# A nanobody against the strand edge and helix of a DUF3888 protein

A helical phenylalanine, lying beside the exposed edge of a β-strand, is the landmark of this site on a DUF3888 domain-containing protein from Bacillales. All structures and effects on binding described here come from computation rather than experiment.

Target sequence: MKRIFLFFFCFLFLLTTTANANQPTKTEATRENLLEDAVIDLLQPQMYVAVKEFYGTTYDKAFQCLKVVDIKKLHHPGSWMFEATLEGMTYSGAHSPPHDIFTVTVKKVGKIIIGF

Starting nanobody: DVQLVESGGGSVQAGGSLRLSCAASGKTSSIKAMGWFRQAPGKEREGVAAGLSSVDVSYYADSVKGRFTVSLDNAENTVYLQMNSLKPEDTALYYCAAHSSNIVPVLRAKPYDYWGQGTQVTVSS

Backbone model:
Amino acid sequence: MKRIFLFFFCFLFLLTTTANANQPTKTEATRENLLEDAVIDLLQPQMYVAVKEFYGTTYDKAFQCLKVVDIKKLHHPGSWMFEATLEGMTYSGAHSPPHDIFTVTVKKVGKIIIGF
Amino acid sequence: DVQLVESGGGSVQAGGSLRLSCAASGKTSSIKAMGWFRQAPGKEREGVAAGLSSVDVSYYADSVKGRFTVSLDNAENTVYLQMNSLKPEDTALYYCAAHSSNIVPVLRAKPYDYWGQGTQVTVSS
């Protein structure tokens, strides 16, 4: 029962982006990559709600290839109501199946006033 | 409720093309995703392609990537499947499906609430 479940899909995708010379990789600490990672981190709990609903448990489940596929303000540009769509592929343990692509659309209502 | 009606199935030779259509009617404003599933005799129903209604993104089974294209026309509440370079293994009953949840595994059948009656696609060698 030895399968190498290193998910070369995301790794190969990153390799193809680095094959385009002078493009930053998604692993570089650019402002854009860090902001996307922060949005994913803050909204990722909603992905696990989906995992629990579909598999019946979150135990030994995780996501790979996480990204923000869309984010927009609702109503007008000054609004603090956001709708974001996250995408990720599930795995278990050491990147074992199931490998399902989940999309989760989250509407964020409310704000936190921090420092001013 | 939502009703789904497929059309465009038929028989073609290998290498040929078909375009499937699925028109949605009823409470269509509740639809969050639409997609295509297929089932060959003696096999489980499998996801083929799906798209989200609010975001221009599409998802494909590995077996059809580069050959099939799904598209949604939100104004007409219609999903299309353009099938090119058809192979005998694409022979199946093709179902249109839709769901109203914001949370899905996009190519698994279980979360989909609404189903059409299916249209047969037969690819001869």

Numbering is sequential along each chain and follows no antibody scheme. In the starting model, Asn102, Val104 and Val106 of the binder's CDR3 form backbone hydrogen bonds with target Thr105, Thr103 and Ile101, respectively. Binder Pro105, Arg108, Lys110 and Pro111 gather around the landmark, target Phe54. CDR2 lies across the neighbouring strands, where binder Tyr59 hydrogen-bonds to target Glu87. Each design is compared with its parent sequence, the best found up to that point.

## 1. I103V and R108F

Together, I103V and R108F are predicted to diminish binding. In the parent sequence, binder Ile103 rests against target Ala50 and Val104, while binder Arg108 lies on target Phe54 and forms a salt bridge with Asp100. Valine shortens the hydrophobic reach and phenylalanine removes the charge. Either could matter, and the variant cannot be reliably placed.

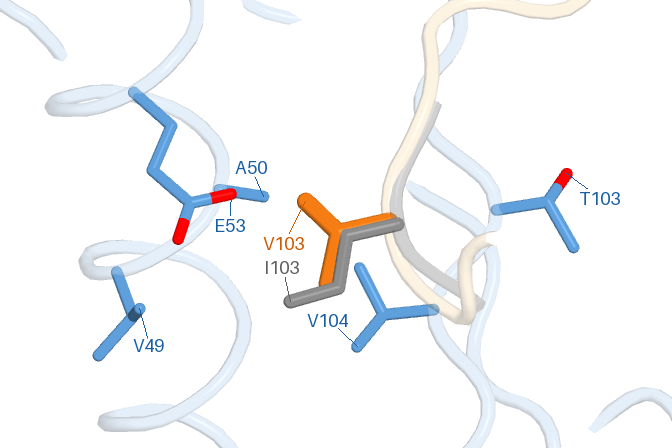
I103V near target Ala50 and Val104, with the old side chain gray, the new one orange and target residues blue. Dashes in these pictures mark polar contacts in a single prediction; the text follows the consensus of the predictions, so the two can differ.

## 2. L52F and R108G

Combining L52F with R108G is predicted to diminish binding. Binder Leu52 originally touches target Thr103, where a ring may fit poorly, and glycine offers no side chain to target Phe54 or Asp100. With the new complex uncertain, both explanations remain inferences.

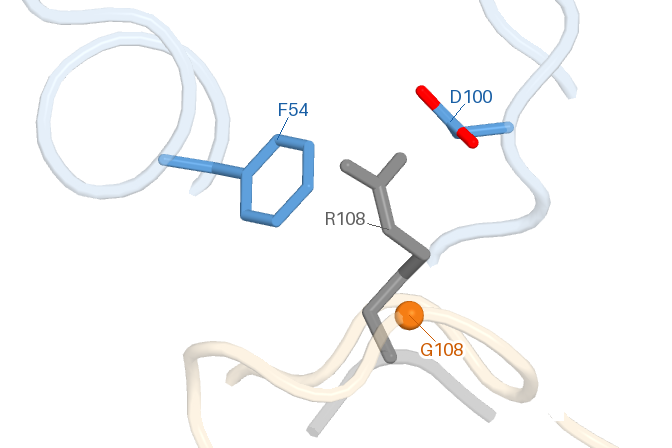
R108G beside target Phe54 and Asp100.

## 3. P105D

The single mutation P105D is predicted to diminish binding. Binder Pro105 sits against target Phe54 and Phe102. No dependable arrangement emerges for aspartate, but a carboxylate is probably costly to bury among aromatic rings, especially near target Asp100.

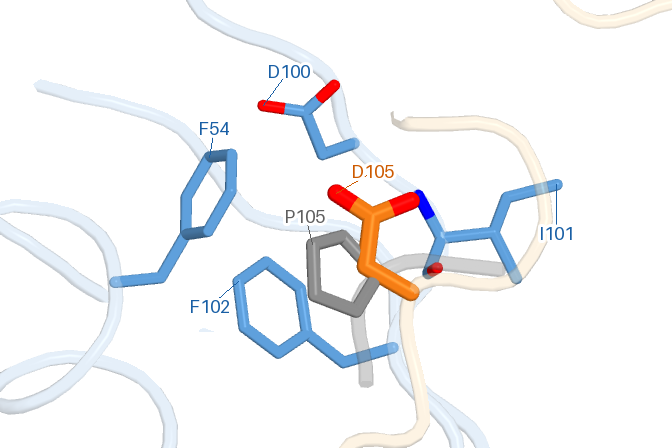
P105D laid onto the parent pose, among target Phe54, Asp100 and Phe102.

## 4. I103T and V106T

A design carrying I103T and V106T is predicted to diminish binding. The original side chains meet target Ala50 and Val104, and target Ile101 and Thr103, respectively. Threonine keeps their β-branching but adds a hydroxyl, which may suit these largely nonpolar contacts poorly. Its own contacts are unresolved.

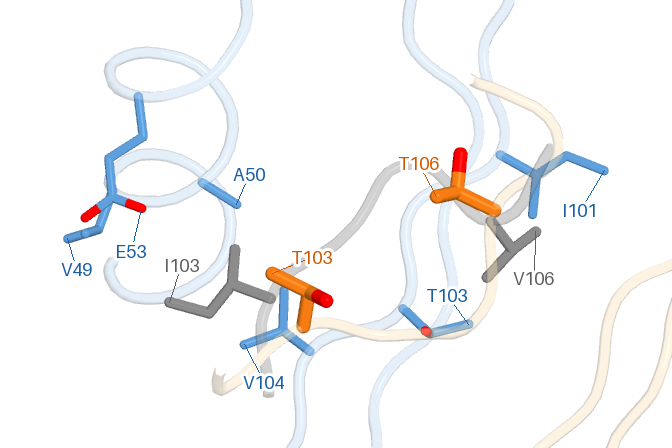
I103T and V106T superimposed on the parent pose, with target Ala50, Ile101, Thr103 and Val104.

## 5. V55Y

In CDR2, V55Y is predicted to diminish binding. Binder Val55 leans on target Asp70, and the much larger tyrosine may be hard to accommodate there, although the model is too uncertain to establish a clash.

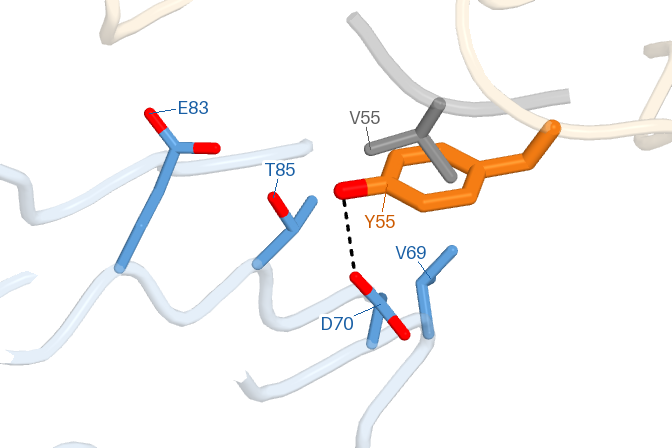
V55Y near target Val69, Asp70 and Thr85.

## 6. V106I

V106I is predicted to leave binding about the same. Isoleucine retains the backbone hydrogen bond and side-chain contact with target Ile101 but loses the contact with Thr103. The extra carbon appears tolerated without benefit, so the parent sequence keeps valine.

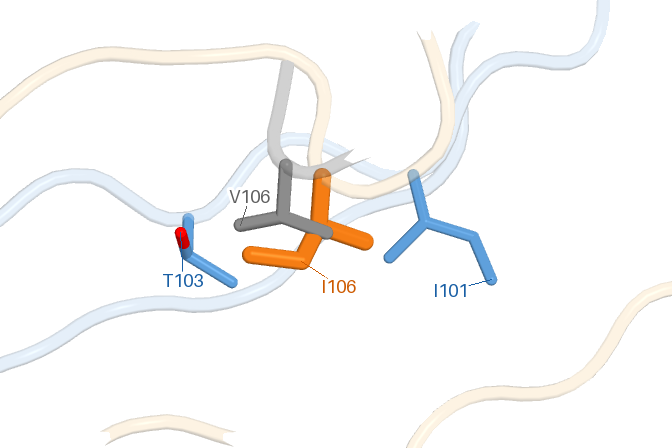
V106I beside target Ile101 and Thr103.

## 7. N102S and R108W

Paired, N102S and R108W are predicted to diminish binding. Serine could keep the backbone bond to target Thr105 but offers it less surface than asparagine. Tryptophan might cover target Phe54 yet cannot replace the salt bridge to Asp100. No trustworthy placement distinguishes these possibilities.

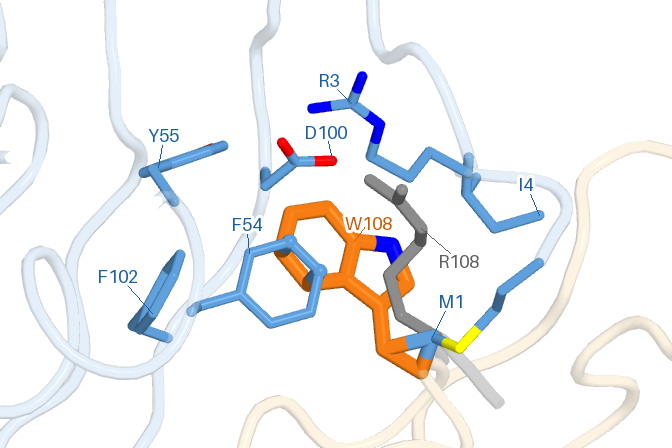
R108W with target Phe54, Tyr55, Asp100 and Phe102.

## 8. V104I and R108Q

Introducing V104I alongside R108Q is predicted to diminish binding. Binder Val104 holds target Thr103 through its backbone, which isoleucine shares. Glutamine is long and polar but lacks the charge that pairs with target Asp100, a plausible cost, though the variant's geometry is unsettled.

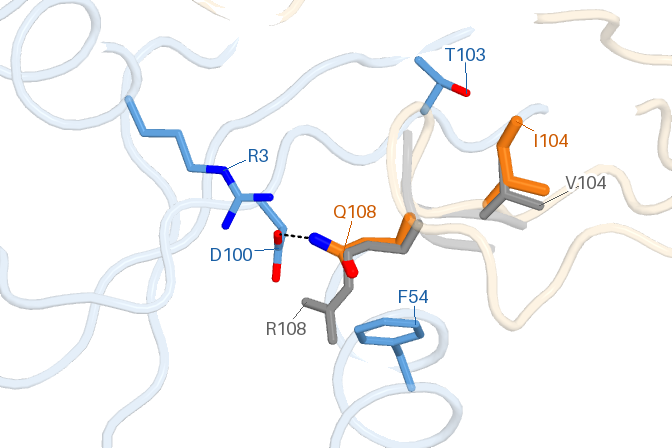
R108Q and V104I near target Phe54, Asp100 and Thr103.

## 9. L52F and S54M

The CDR2 mutations L52F and S54M are predicted to diminish binding. In the parent sequence, binder Leu52 contacts target Thr103, and binder Ser54 only grazes target Lys72. Both replacements add bulk, but without a credible model of the complex, neither can be singled out.

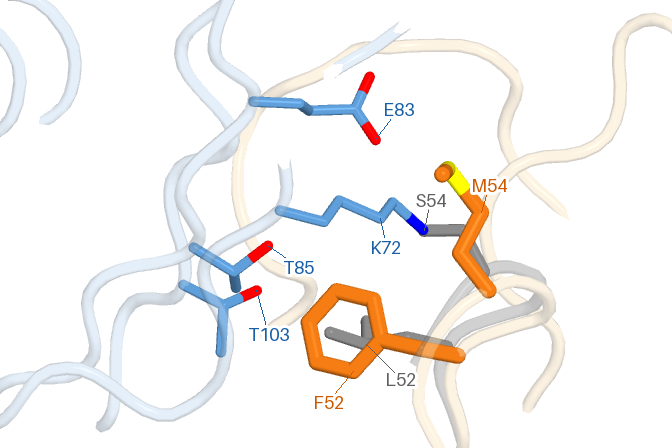
L52F and S54M laid onto the parent pose, with target Lys72, Glu83, Thr85 and Thr103.

## 10. L52F and P105L

L52F with P105L is predicted to diminish binding. Leucine keeps binder position 105 nonpolar, as target Phe54 and Phe102 would seem to prefer, but is longer and more flexible than proline. Its contacts are undetermined. Since every design containing L52F has fallen behind, that mutation may instead be responsible.

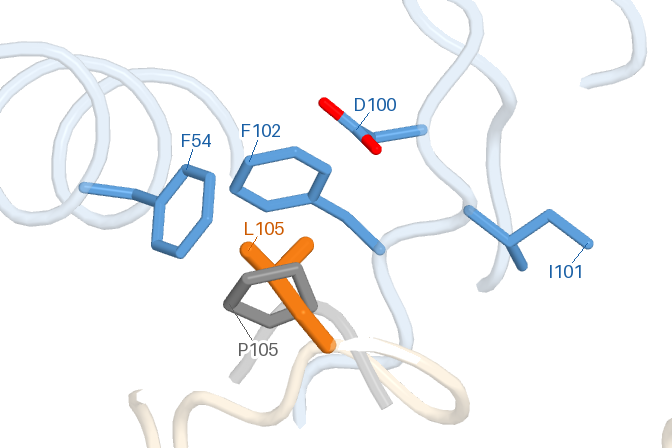
P105L among target Phe54, Asp100 and Phe102.

## 11. V104I

Alone, V104I is predicted to leave binding essentially unchanged. The backbone bond to target Thr103 persists, nothing is added, and the mutation is not retained. This points to R108Q as the likely liability in design 8.

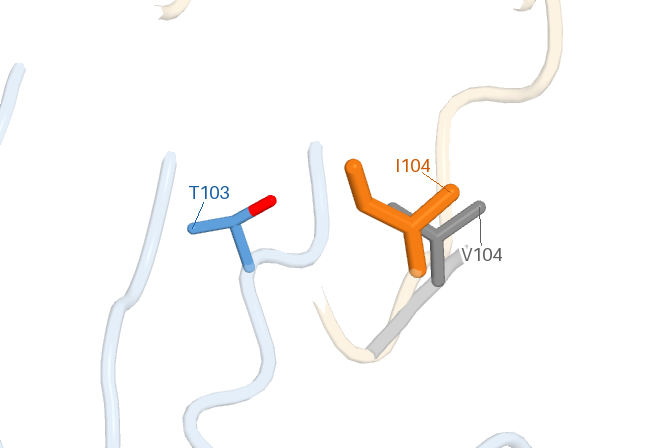
V104I next to target Thr103.

## 12. P105I and R108Y

The combination of P105I and R108Y is predicted to diminish binding. Isoleucine brings more bulk than proline toward target Phe54 and Phe102, while tyrosine gives up the salt bridge to Asp100. The binding mode is unclear, but lost charge would fit every result involving binder Arg108.

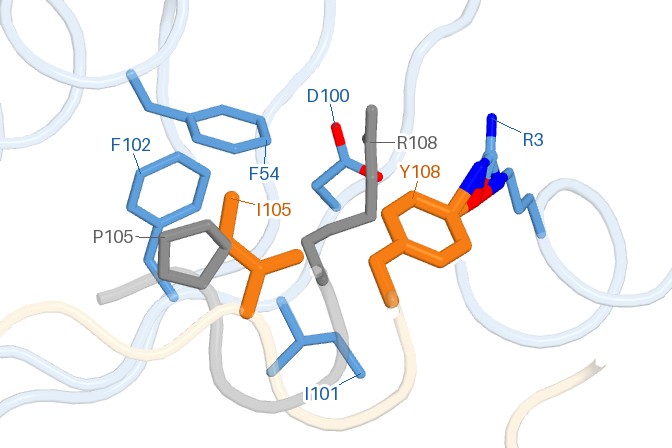
P105I and R108Y with target Phe54, Asp100 and Phe102.

## 13. V104N

V104N is predicted to boost binding. Binder Asn104 preserves the backbone bond to target Thr103 and adds a side-chain hydrogen bond to the same residue. Because isoleucine makes little difference here, polarity probably matters more than size. This design becomes the parent sequence.

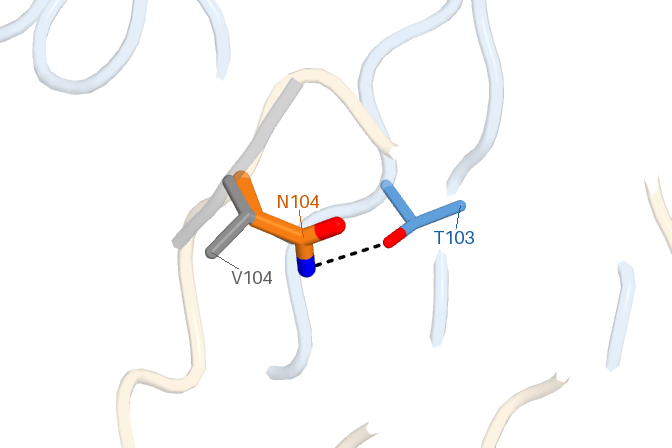
V104N next to target Thr103.

## 14. N102F

N102F is predicted to diminish binding sharply. Binder Asn102 lies against target Thr105 and pairs with its backbone. A bulky ring may disturb this end of the strand pairing, although no convincing structure shows how.

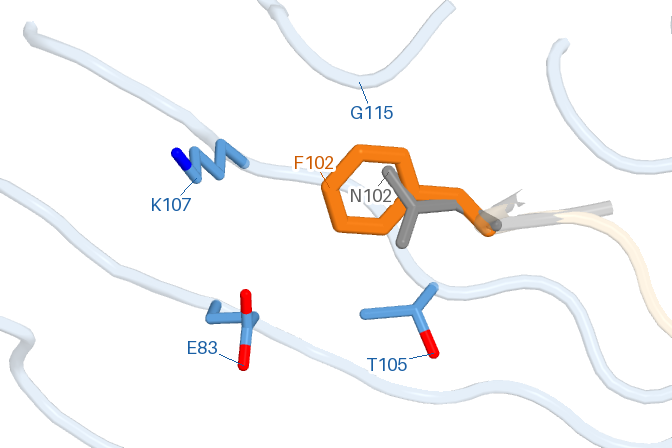
N102F near target Glu83, Thr105, Lys107 and Gly115.

## 15. L52D

The mutation L52D is predicted to diminish binding greatly. Where binder Leu52 covers target Thr103, aspartate would bring a negative charge toward a sheet already bearing target Glu83 and Glu87. Repulsion or the cost of shedding water could be responsible, but the variant's position is indeterminate.

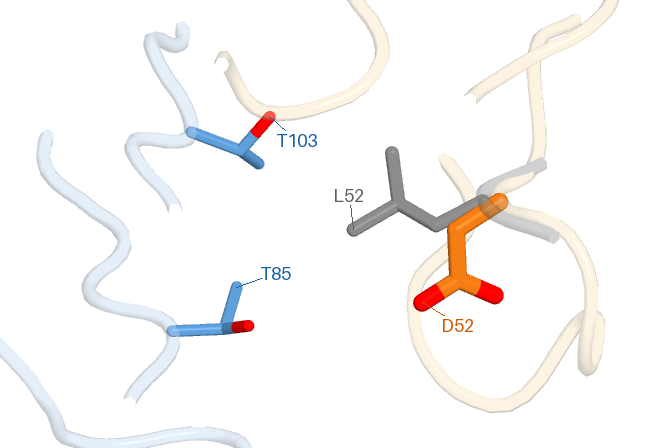
L52D superimposed on the parent pose, beside target Thr85 and Thr103.

## 16. S54Y and P105V

Together, S54Y and P105V are predicted to boost binding substantially. Binder Ser54 merely brushes target Asp70, Lys72 and Glu83, whereas tyrosine settles against Asp70 and Thr85. Binder Val105 keeps proline's contacts with target Phe54 and Phe102 and also reaches Asp100.

Meanwhile, binder Leu52, Tyr59 and Val106 lose contact with target Thr103. Better filling of the mutated sites apparently outweighs this, though the gain cannot be assigned to either mutation alone. Both enter the parent sequence.

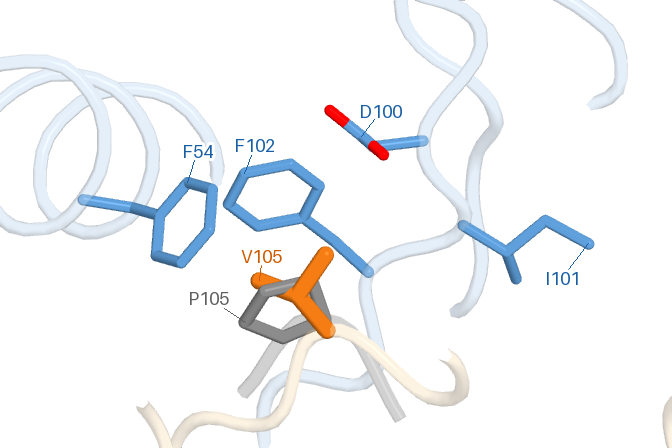
P105V among target Phe54, Asp100, Ile101 and Phe102.

## 17. V106P and K110E

Adding V106P and K110E is predicted to diminish binding severely. Proline lacks the amide hydrogen used in strand pairing, so it may break the bond between binder position 106 and target Ile101. Glutamate reverses the charge of a side chain resting on target Phe54. The resulting complex is poorly defined, and either change may contribute.

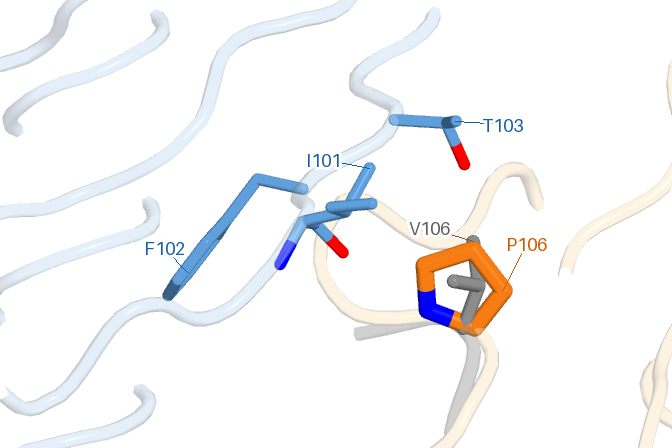
V106P laid onto the parent pose, along target Ile101, Phe102 and Thr103.

## 18. Y54F and V57R

Y54F with V57R is predicted to boost binding. The binder's new Phe54 retains tyrosine's contacts with target Asp70 and Thr85, suggesting that the hydroxyl is dispensable. Binder Val57 scarcely reaches target Glu87, whereas arginine forms a salt bridge with it and lies against target Val69, despite the like charge of target Lys67 nearby. These contacts offer a plausible explanation, but neither mutation is tested alone. Both are kept.

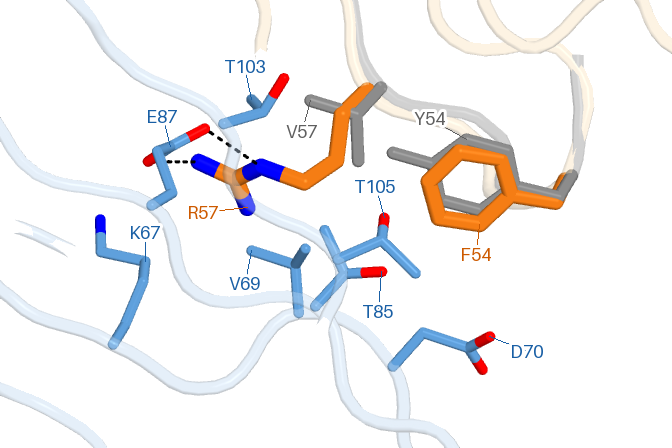
Y54F and V57R with target Lys67, Val69, Asp70, Thr85 and Glu87.

## What the target asks of a binder

Design 18 is the best overall. It differs from the start by S54F, V57R, V104N and P105V, which together are predicted to boost binding greatly, with a confidently modelled interface.

Final nanobody: DVQLVESGGGSVQAGGSLRLSCAASGKTSSIKAMGWFRQAPGKEREGVAAGLSFVDRSYYADSVKGRFTVSLDNAENTVYLQMNSLKPEDTALYYCAAHSSNINVVLRAKPYDYWGQGTQVTVSS

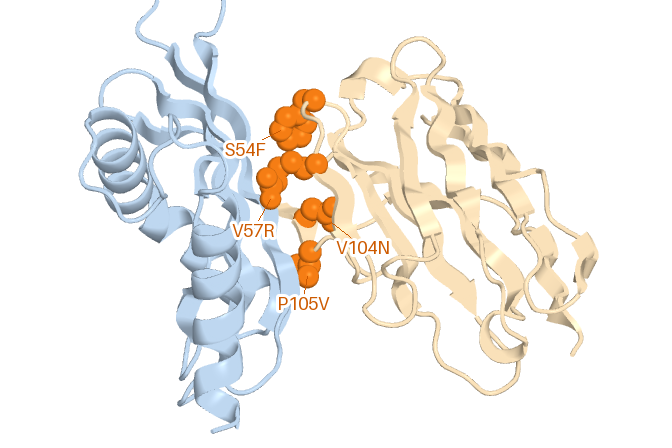
The final complex, with the target pale blue, the binder pale orange and side chains that differ from the start as orange spheres.

The predictions favor a CDR3 whose backbone pairs with target Thr105, Thr103 and Ile101 through binder positions 102, 104 and 106. Asparagine suits 102 and 104, although the extra hydrogen bond from Asn104 is absent in the final model, and valine or isoleucine suits 106. Between them, nonpolar side chains are preferred: binder Ile103 against target Ala50, Val104 and Phe116, and binder Val105 against target Phe54 and Phe102. Binder Arg108 supplies a positive partner for target Asp100 and joins binder Lys110 and Pro111 around target Phe54.

In CDR2, the models favor leucine at 52, an aromatic ring at 54 over target Asp70 and Thr85, a compact valine at 55, and Arg57 and Tyr59 directed at target Glu87.

The predictions argue against aspartate at binder positions 52 and 105 and large rings at 55 and 102. Replacing binder Arg108 also appears unfavorable, as do L52F, threonine at 103 and 106, and V106P with K110E, though that evidence comes only from paired mutations.